The target is a bacterial acyltransferase, or possibly one domain of it. The site lies toward the C-terminal end of the chain, where strands and neighbouring loops present a mixture of charged and uncharged side chains. The binder is a nanobody, numbered sequentially along its chain. All structures and binding outcomes described here come from computation, not from experiment.

Target sequence: MWRGLFINWLASSPLLVNPVRASLMRLYGIRTTTNGIRPGCYFAGRDVVIGADTFVNYRCFFDGSAPIRIGKKCGIGMEVLFCTSTHIMGSATERAGHVNPQPITVGDGCWIGARSVILPGVTIGDGCVIGAGAVVNKDCAPNGMYAGVPARRVKELPVED

Starting nanobody: EVQLQESGGGLVQAGGSLRLSCAASGRTALIDRMGWFRQAPGKEREFVAEIKWVSGYTYYADSVKGRFTISRDNAKNTVYLQMNSLKPEDTAVYYCAAEDQDSDGFNYWGQGTQVTVSS

Computed backbone of the complex, before any changes:
């Protein structure tokens, strides 16, 4: 659609400095106070909230067919996919049945590694680290390191300083 | 390894209320969801309610929807089942269950607590 050309072609341009890019994304309807969004990010929907002081690296994909909420002070690695689109499994003649989008929530202070995939309906608790290339198909309890395909909790992270 | 301990069962008259509790211990960070099942004499165990551990999303069997409420206390690693408007057909042994991140189904079970609803 025309609004998609605005956000995914114009605002995503590497010719823009980060604050200008963020301002154009806010005009599109992305709710955020951060200016730390790198070029090449794709927004298929507008129902995306990105918390303060969160950094979003190059070429991340925000499905947005259901709400995506990302907390504050997160580091989002390059090419992370937030996939909210899914289908109820259909018959052998059409496996992708009725659409069934599910929201994604990422808590505060998370570090999401490059090329990880966050699947529909996942909630990632505060202070989690998601390893690069992980496929997160289940909720992540706070302060854990999750890695692999499918992602599993592999390490407890310290909760205090 | 997760351990589950139910409490709160008992005898109650029809129309009454009970609250069941299930305390989880051990490696509770690995839990994906918790739930309640029940088994009446001579019947198969049936699903009652579940709650996702982190998100708090709940799901109920049609037979209890509107009457039962599942909830979680994060500080106590405890799940509750508030059962209102109890009927004689709710009489059963109620089991707490948990599913960890590595299973495709509930793989931890409590010992069960008896709920009896008299007419």
């Amino acid at each position: 659609m025309w609004r998609g050309l605005f956000i995914n072609w114009l605002a995503s341009s590497p010719l823009l400095v980060n604050p200008v890019r963020a301002s154009l994304m806010r005009l599109y309807g992305i709710r955020t106070t951060t200016n730390g969004i790198r070029p090449g990010c794709y927004f298929a929907g507008r129902d995306v909230v990105i918390g303060a002081d969160t950094f979003v690296n190059y070429r991340c994909f925000f499905d947005g067919s259901a709400p995506i909420r990302i907390g504050k002070k997160c580091g989002i690695g390059m090419e992370v996919l937030f996939c909210t689109s899914t289908h109820i499994m259909g018959s052998a003649t059409e496996r992708a049945g009725h659409v069934n989008p599910q929201p994604i929530t990422v808590g505060d202070g998370c570090w999401i590694g490059a090329r990880s995939v966050i699947l529909p309906g996942v909630t990632i608790g505060d202070g989690c680290v998601i390893g690069a290339g992980a496929v997160v198909n289940k909720d992540c309890a706070p302060n854990g390191m999750y890695a692999g395909v499918p992602a599993r909790r592999v390490k407890e992270l310290p909760v205090e300083d | 390894e997760v351990q589950l301990q139910e409490s709160g069962g008992g005898l109650v008259q029809a129309g009454g209320s009970l609250r069941l509790s299930c305390a989880a211990s051990g490696r509770t960070a690995l839990i994906d969801r918790m739930g309640w099942f029940r088994q009446a004499p001579g019947k198969e165990r049936e699903f009652v309610a579940e709650i996702k551990w982190v998100s708090g999303y709940t799901y109920y069997a049609d037979s209890v929807k509107g009457r039962f409420t599942i909830s979680r206390d994060n500080a106590k690693n405890t799940v509750y089942l508030q059962m209102n408007s109890l009927k004689p057909e709710d009489t059963a042994v109620y089991y707490c269950a948990a599913e960890d991140q590595d299973s495709d189904g509930f793989n931890y079970w409590g010992q069960g607590t008896q709920v009896t609803v008299s007419s």

At the outset, the binder's Ala29 and Leu30 in CDR1 rest against target Arg153, and its Asp32 against Lys138. In CDR2, Val54 covers target Thr123, Asp139, Cys140 and Ala141, while Ser55 hydrogen-bonds to Asp139. CDR3 engages target Lys138, Arg152 and Arg153, with salt bridges from Glu99 to Lys138 and from Asp102 to Arg152. Each round alters the incumbent, the best design so far, and is judged against it.

Round 1 combines p.Ala29Ser in CDR1 with p.Asp100Met in CDR3. The resulting complex is predicted to be looser than the incumbent's. Ala29 had touched target Arg153, and the backbone of Asp100 had hydrogen-bonded to Lys138. The variant cannot be placed reliably on the target. Losing an acid near a lysine may matter, but neither change can be blamed individually.

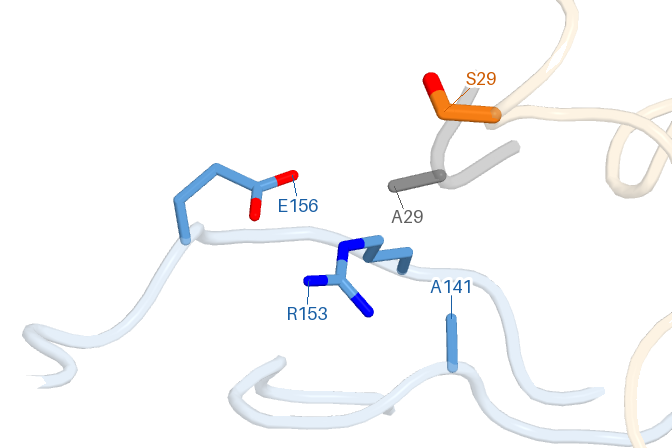
The p.Ala29Ser change beside target Ala141, Arg153 and Glu156, with the old side chain gray, the new one orange and target residues blue. In every panel, a dashed line is a polar contact in that particular model; the text counts only contacts that most of the models share.

Round 2 makes p.Gln101Glu in CDR3, and the variant is modelled as a worse binder than the incumbent. Gln101 lay against target Arg152 and hydrogen-bonded to the backbone of Arg153; the glutamate version has no dependable pose. An acid might seem suited to these arginines, but glutamate cannot donate a hydrogen bond to a backbone carbonyl as glutamine can, which may be the cost.

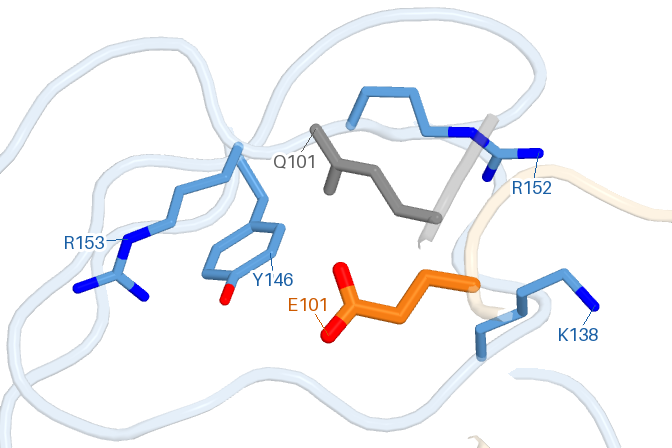
The p.Gln101Glu change among target Lys138, Tyr146, Arg152 and Arg153.

Round 3 tries p.Tyr57Ser in CDR2, which seems to help predicted binding. Neither tyrosine nor serine keeps a lasting contact with the target, so the contacts do not explain the gain. Ser57 is carried forward.

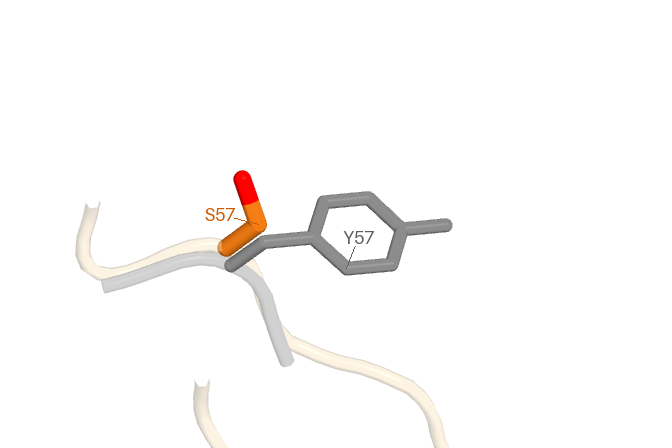
The p.Tyr57Ser change, with no target residue near enough to draw.

Round 4 pairs p.Asp32Tyr in CDR1 with p.Gln101His in CDR3. With both made, the binder is expected to bind better. Asp32 had touched target Lys138 while sitting near the like charge of Asp139; the neutral tyrosine ring lies against both. Gln101 had contacted Arg152 and Arg153, whereas His101 nestles against Lys138 and Tyr146, hydrogen-bonding to the backbone of Asp139 and, through its own backbone, to Lys138.

Elsewhere, binder Asp102 gains packing against Arg152, Ala29 loosens its contact with Arg153, and Lys52 loses a salt bridge to Asp139. Relief of charge repulsion and a better fit at 101 are both plausible contributors, and both changes join the incumbent.

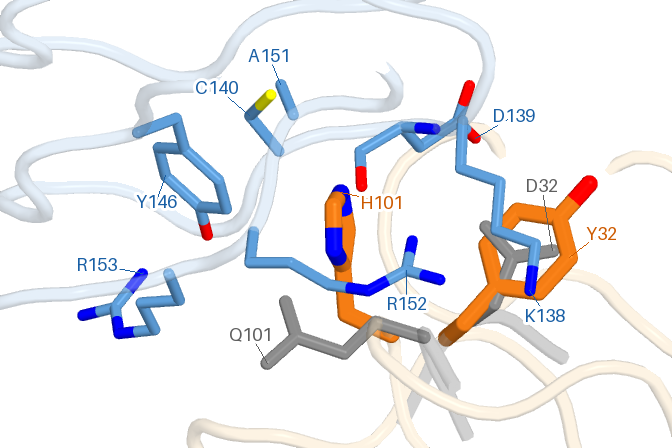
The p.Gln101His and p.Asp32Tyr changes around target Lys138, Asp139, Tyr146, Arg152 and Arg153.

Round 5 introduces p.Tyr32Lys, and computed binding comes out far weaker than the incumbent's. Tyr32 spanned target Lys138 and Asp139, but the lysine variant finds no convincing placement. A positive charge could pair with Asp139, yet it would also approach Lys138. This mixed patch probably suits a neutral ring better than either charge.

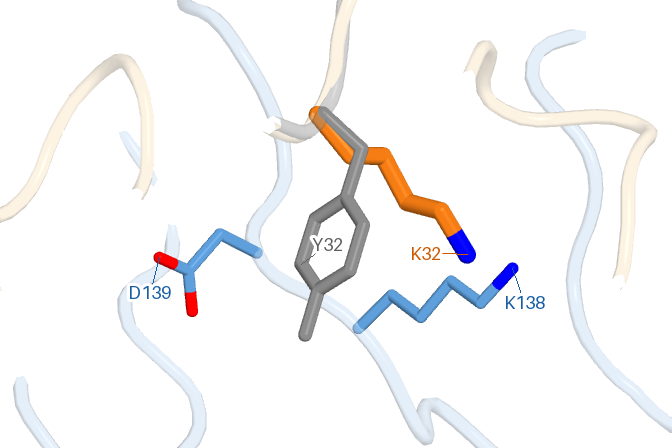
The p.Tyr32Lys variant laid onto the earlier design's pose, beside target Lys138 and Asp139.

Round 6 alters CDR1 with p.Ala29Pro, p.Leu30Arg and p.Tyr32His. The modelled complex is likely looser than the incumbent's. Pro29, like alanine, only grazes the target. Arg30 exchanges leucine's packing on Arg153 for a hydrogen bond to that residue's backbone, His32 keeps tyrosine's partners, and binder Lys52 gains a hydrogen bond to the backbone of target Gly121. The new bonds do not rescue the combination, perhaps because it sacrifices packing and brings two arginines together.

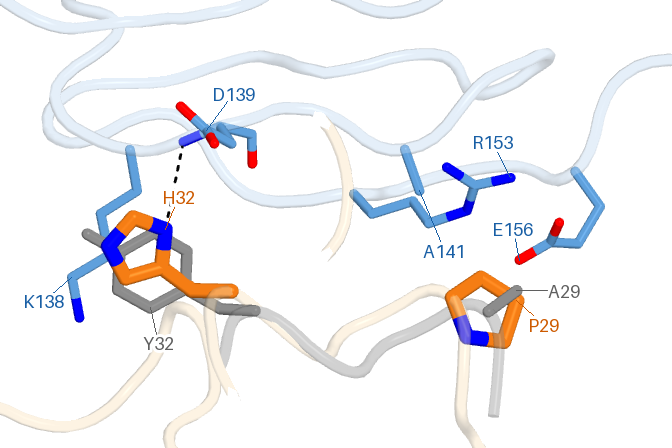
The p.Tyr32His and p.Ala29Pro changes near target Lys138, Asp139, Ala141, Arg153 and Glu156.

Round 7 makes p.Asp102Lys in CDR3, giving a variant predicted to bind worse than the incumbent. Asp102 sat against target Arg152, while lysine merely brushes Arg152 and Arg153. Binder His101 picks up contact with Arg152 but loses its backbone hydrogen bond to Lys138, and Leu30 loses its packing on Arg153. Repulsion from the arginines is a reasonable explanation.

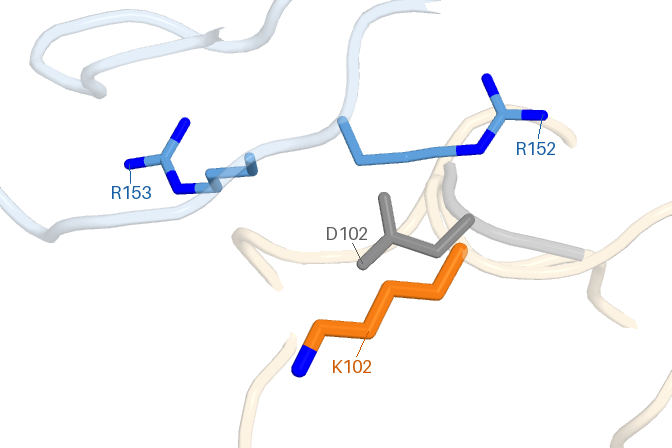
The p.Asp102Lys change beside target Arg152 and Arg153.

Round 8 tests p.Tyr32His alone, and it appears to hurt computed binding. Both rings lie against target Lys138 and Asp139, so the contacts show no clear cause; the smaller histidine may cover them less well. This change could therefore account for some of the loss in round 6.

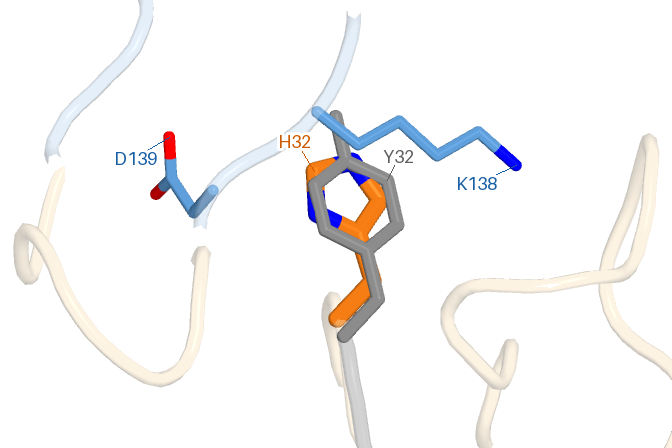
The p.Tyr32His change beside target Lys138 and Asp139.

Round 9 makes p.Asp102Asn, with which the binder is expected to hold the target better. Asparagine retains aspartate's packing against target Arg152 and adds a hydrogen bond to the backbone of Arg153. The amide is about the same size as the acid but can donate as well as accept hydrogen bonds, which may count for more here than a negative charge. Asn102 is carried forward.

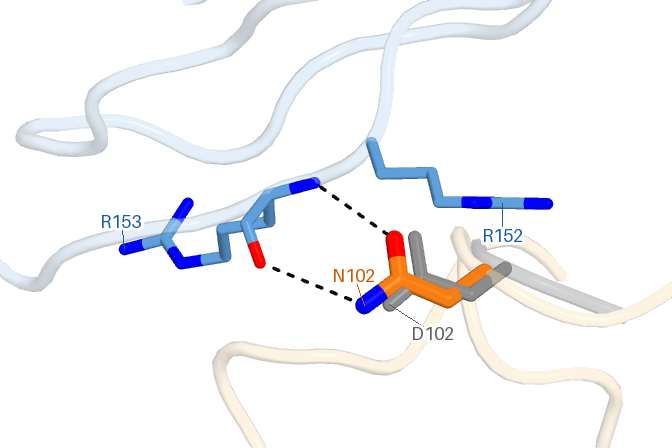
The p.Asp102Asn change beside target Arg152 and Arg153.

Round 10 brings together p.Tyr32Phe, p.Val54Gly and p.Asn102Asp, one in each CDR. Predicted binding comes out far weaker than the incumbent's, and no trustworthy pose emerges. Phenylalanine removes the hydroxyl from the ring over target Lys138 and Asp139, while glycine removes the side chain that covered Thr123, Asp139 and Ala141. Asp102 undoes the gain of round 9, but the shares of the other two changes are unknown.

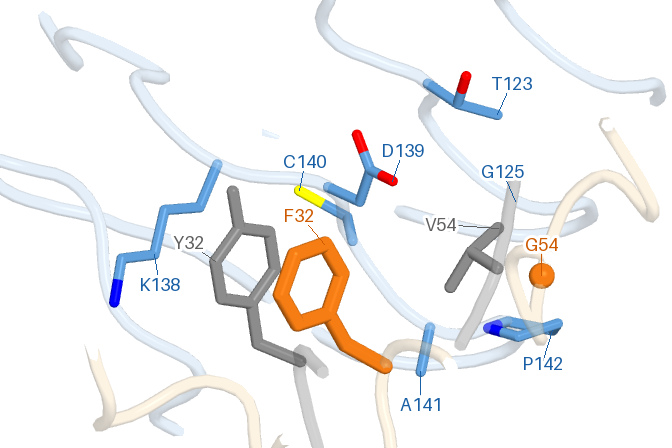
The p.Val54Gly and p.Tyr32Phe changes near target Thr123, Lys138, Asp139 and Ala141.

Round 11 combines p.Ala29Ser and p.Leu30Tyr in CDR1 with p.Trp53Leu in CDR2. This complex is predicted to be tighter than the incumbent's. Where alanine only skimmed the surface, the Ser29 hydroxyl hydrogen-bonds to target Glu156. Tyr30 keeps leucine's contact with Arg153 and extends to Glu156, while position 53 has no stable target contact before or after.

The wider CDR1 footprint is a likely reason, though no change is isolated, and all three are retained. Ser29 also appeared in round 1, a reminder that a combination's outcome is no verdict on each of its parts.

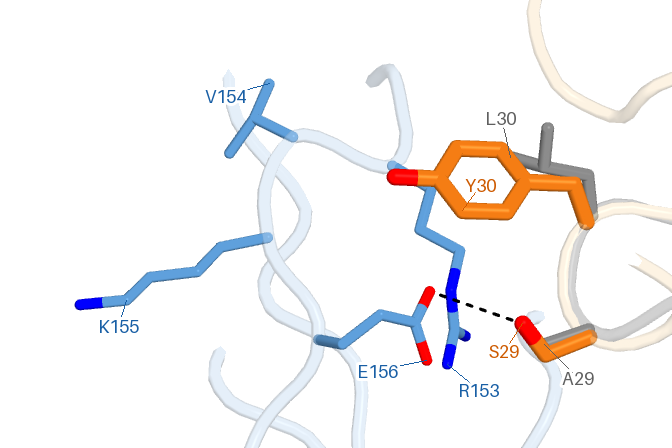
The p.Leu30Tyr and p.Ala29Ser changes along target Arg153, Val154, Lys155 and Glu156.

Round 12 applies p.Ser29Pro, p.Tyr30His and p.Asn102Val. The variant is modelled as a far worse binder than the incumbent, and its position on the target is uncertain. Proline lacks the hydroxyl that bonded to target Glu156, histidine offers a smaller ring to Arg153 and Glu156, and valine's side chain cannot hydrogen-bond to the backbone of Arg153. Any of these could contribute.

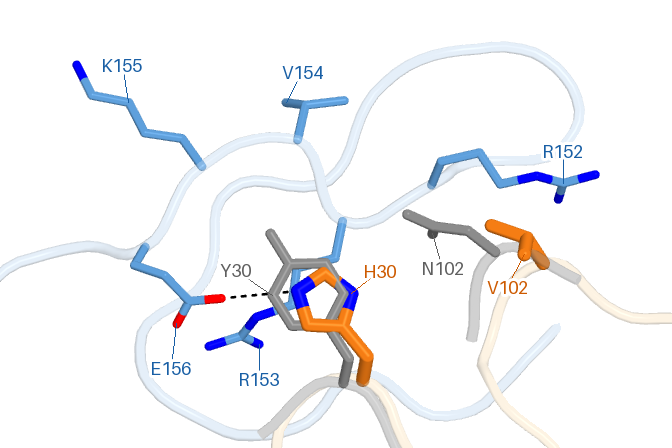
The p.Tyr30His and p.Asn102Val changes along the target stretch from Arg152 to Glu156.

Round 13 pairs p.Tyr30Ser with p.Asn102Asp, which together seem to hurt predicted binding. Serine hardly reaches target Arg153 and gives up tyrosine's contact with Glu156. Asp102 keeps the packing on Arg152 and even the bond to the Arg153 backbone, so that bond alone may not explain asparagine's advantage. However, the backbone hydrogen bond from position 102 to Arg152 disappears, as does the bond from binder His101 to the backbone of Asp139.

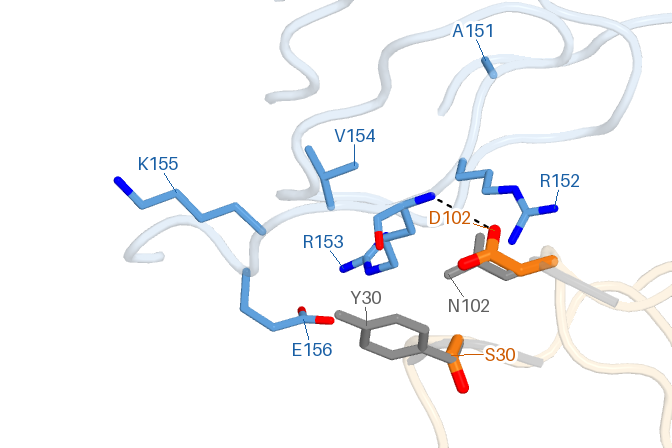
The p.Asn102Asp and p.Tyr30Ser changes near target Arg152, Arg153 and Glu156.

Round 14 makes p.Tyr30Ile, p.Asn102Asp and p.Asp104Val. With these, the binder is expected to bind far worse. Isoleucine only grazes target Arg153, suggesting that hydrophobicity alone cannot replace tyrosine's reach. Asp102 still touches Arg152 but lacks asparagine's hydrogen bonds, and Val104 loses aspartate's faint contact with Lys138. Binder His101 trades its packing on Arg152 for a bond to the backbone of Ala151. The loss may be spread across both loops.

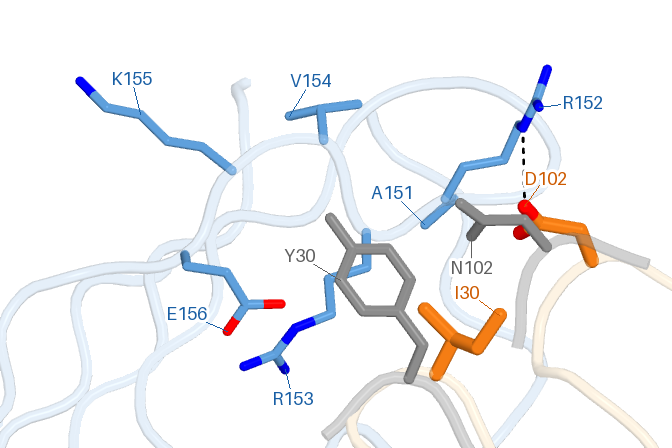
The p.Asn102Asp and p.Tyr30Ile changes near target Ala151, Arg152, Arg153 and Glu156.

Round 15 combines p.Tyr30Glu and p.Asn102Glu, and computed binding comes out far weaker than the incumbent's. Glu30 scarcely meets target Arg153 and may be repelled by Glu156, which tyrosine had covered. Glu102 rests on Arg152 without asparagine's hydrogen bonds. Binder His101 loses contact with Arg152, while Val54 gains one with Cys140. As in round 2, placing acid near the arginines does not pay off.

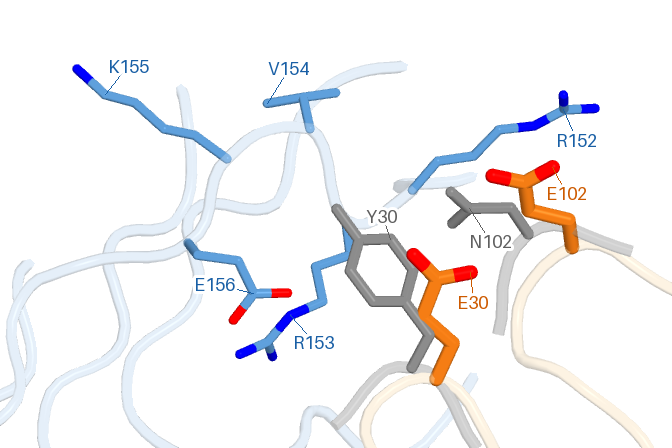
The p.Asn102Glu and p.Tyr30Glu changes near target Arg152, Arg153 and Glu156.

The best design overall is the one from round 11, carrying p.Ala29Ser, p.Leu30Tyr, p.Asp32Tyr, p.Trp53Leu, p.Tyr57Ser, p.Gln101His and p.Asp102Asn. It is predicted to bind far better than the starting nanobody, with a confidently modelled interface.

Final nanobody: EVQLQESGGGLVQAGGSLRLSCAASGRTSYIYRMGWFRQAPGKEREFVAEIKLVSGSTYYADSVKGRFTISRDNAKNTVYLQMNSLKPEDTAVYYCAAEDHNSDGFNYWGQGTQVTVSS

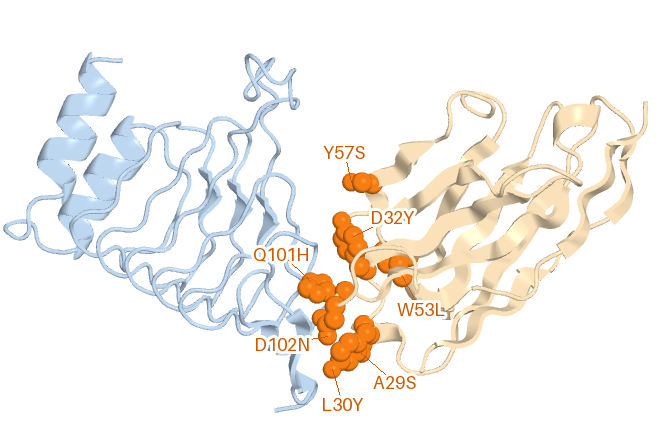
The whole final complex, with the target pale blue, the binder pale orange and the side chains that differ from the start as orange spheres.

Against this charged site, the predictions favor neutral rings and hydrogen-bonding groups. In CDR1, that means tyrosine at binder position 32 over target Lys138 and Asp139. It also means Tyr30 across Arg153 and Glu156, with Ser29 bonding to Glu156, although those two were only gained together. In CDR3, the favored pair is His101, against target Lys138, Tyr146 and Arg152, and Asn102, along Arg152 and the backbone of Arg153. Binder Val54 on the Thr123, Asp139 and Ala141 patch, Ser55 bonded to Asp139, and Glu99 and Ser103 at Lys138 complete the interface, though none was tested alone.

The predictions disfavor lysine at 32 or 102, histidine in place of Tyr32, and an acid in place of the amide at 101 or 102. Combinations that replace Tyr30, remove the Val54 side chain or put proline at 29 also fare poorly. The general preference is for side chains that cover the target's charged residues and hydrogen-bond to its backbone, over ones that simply offer an opposite charge.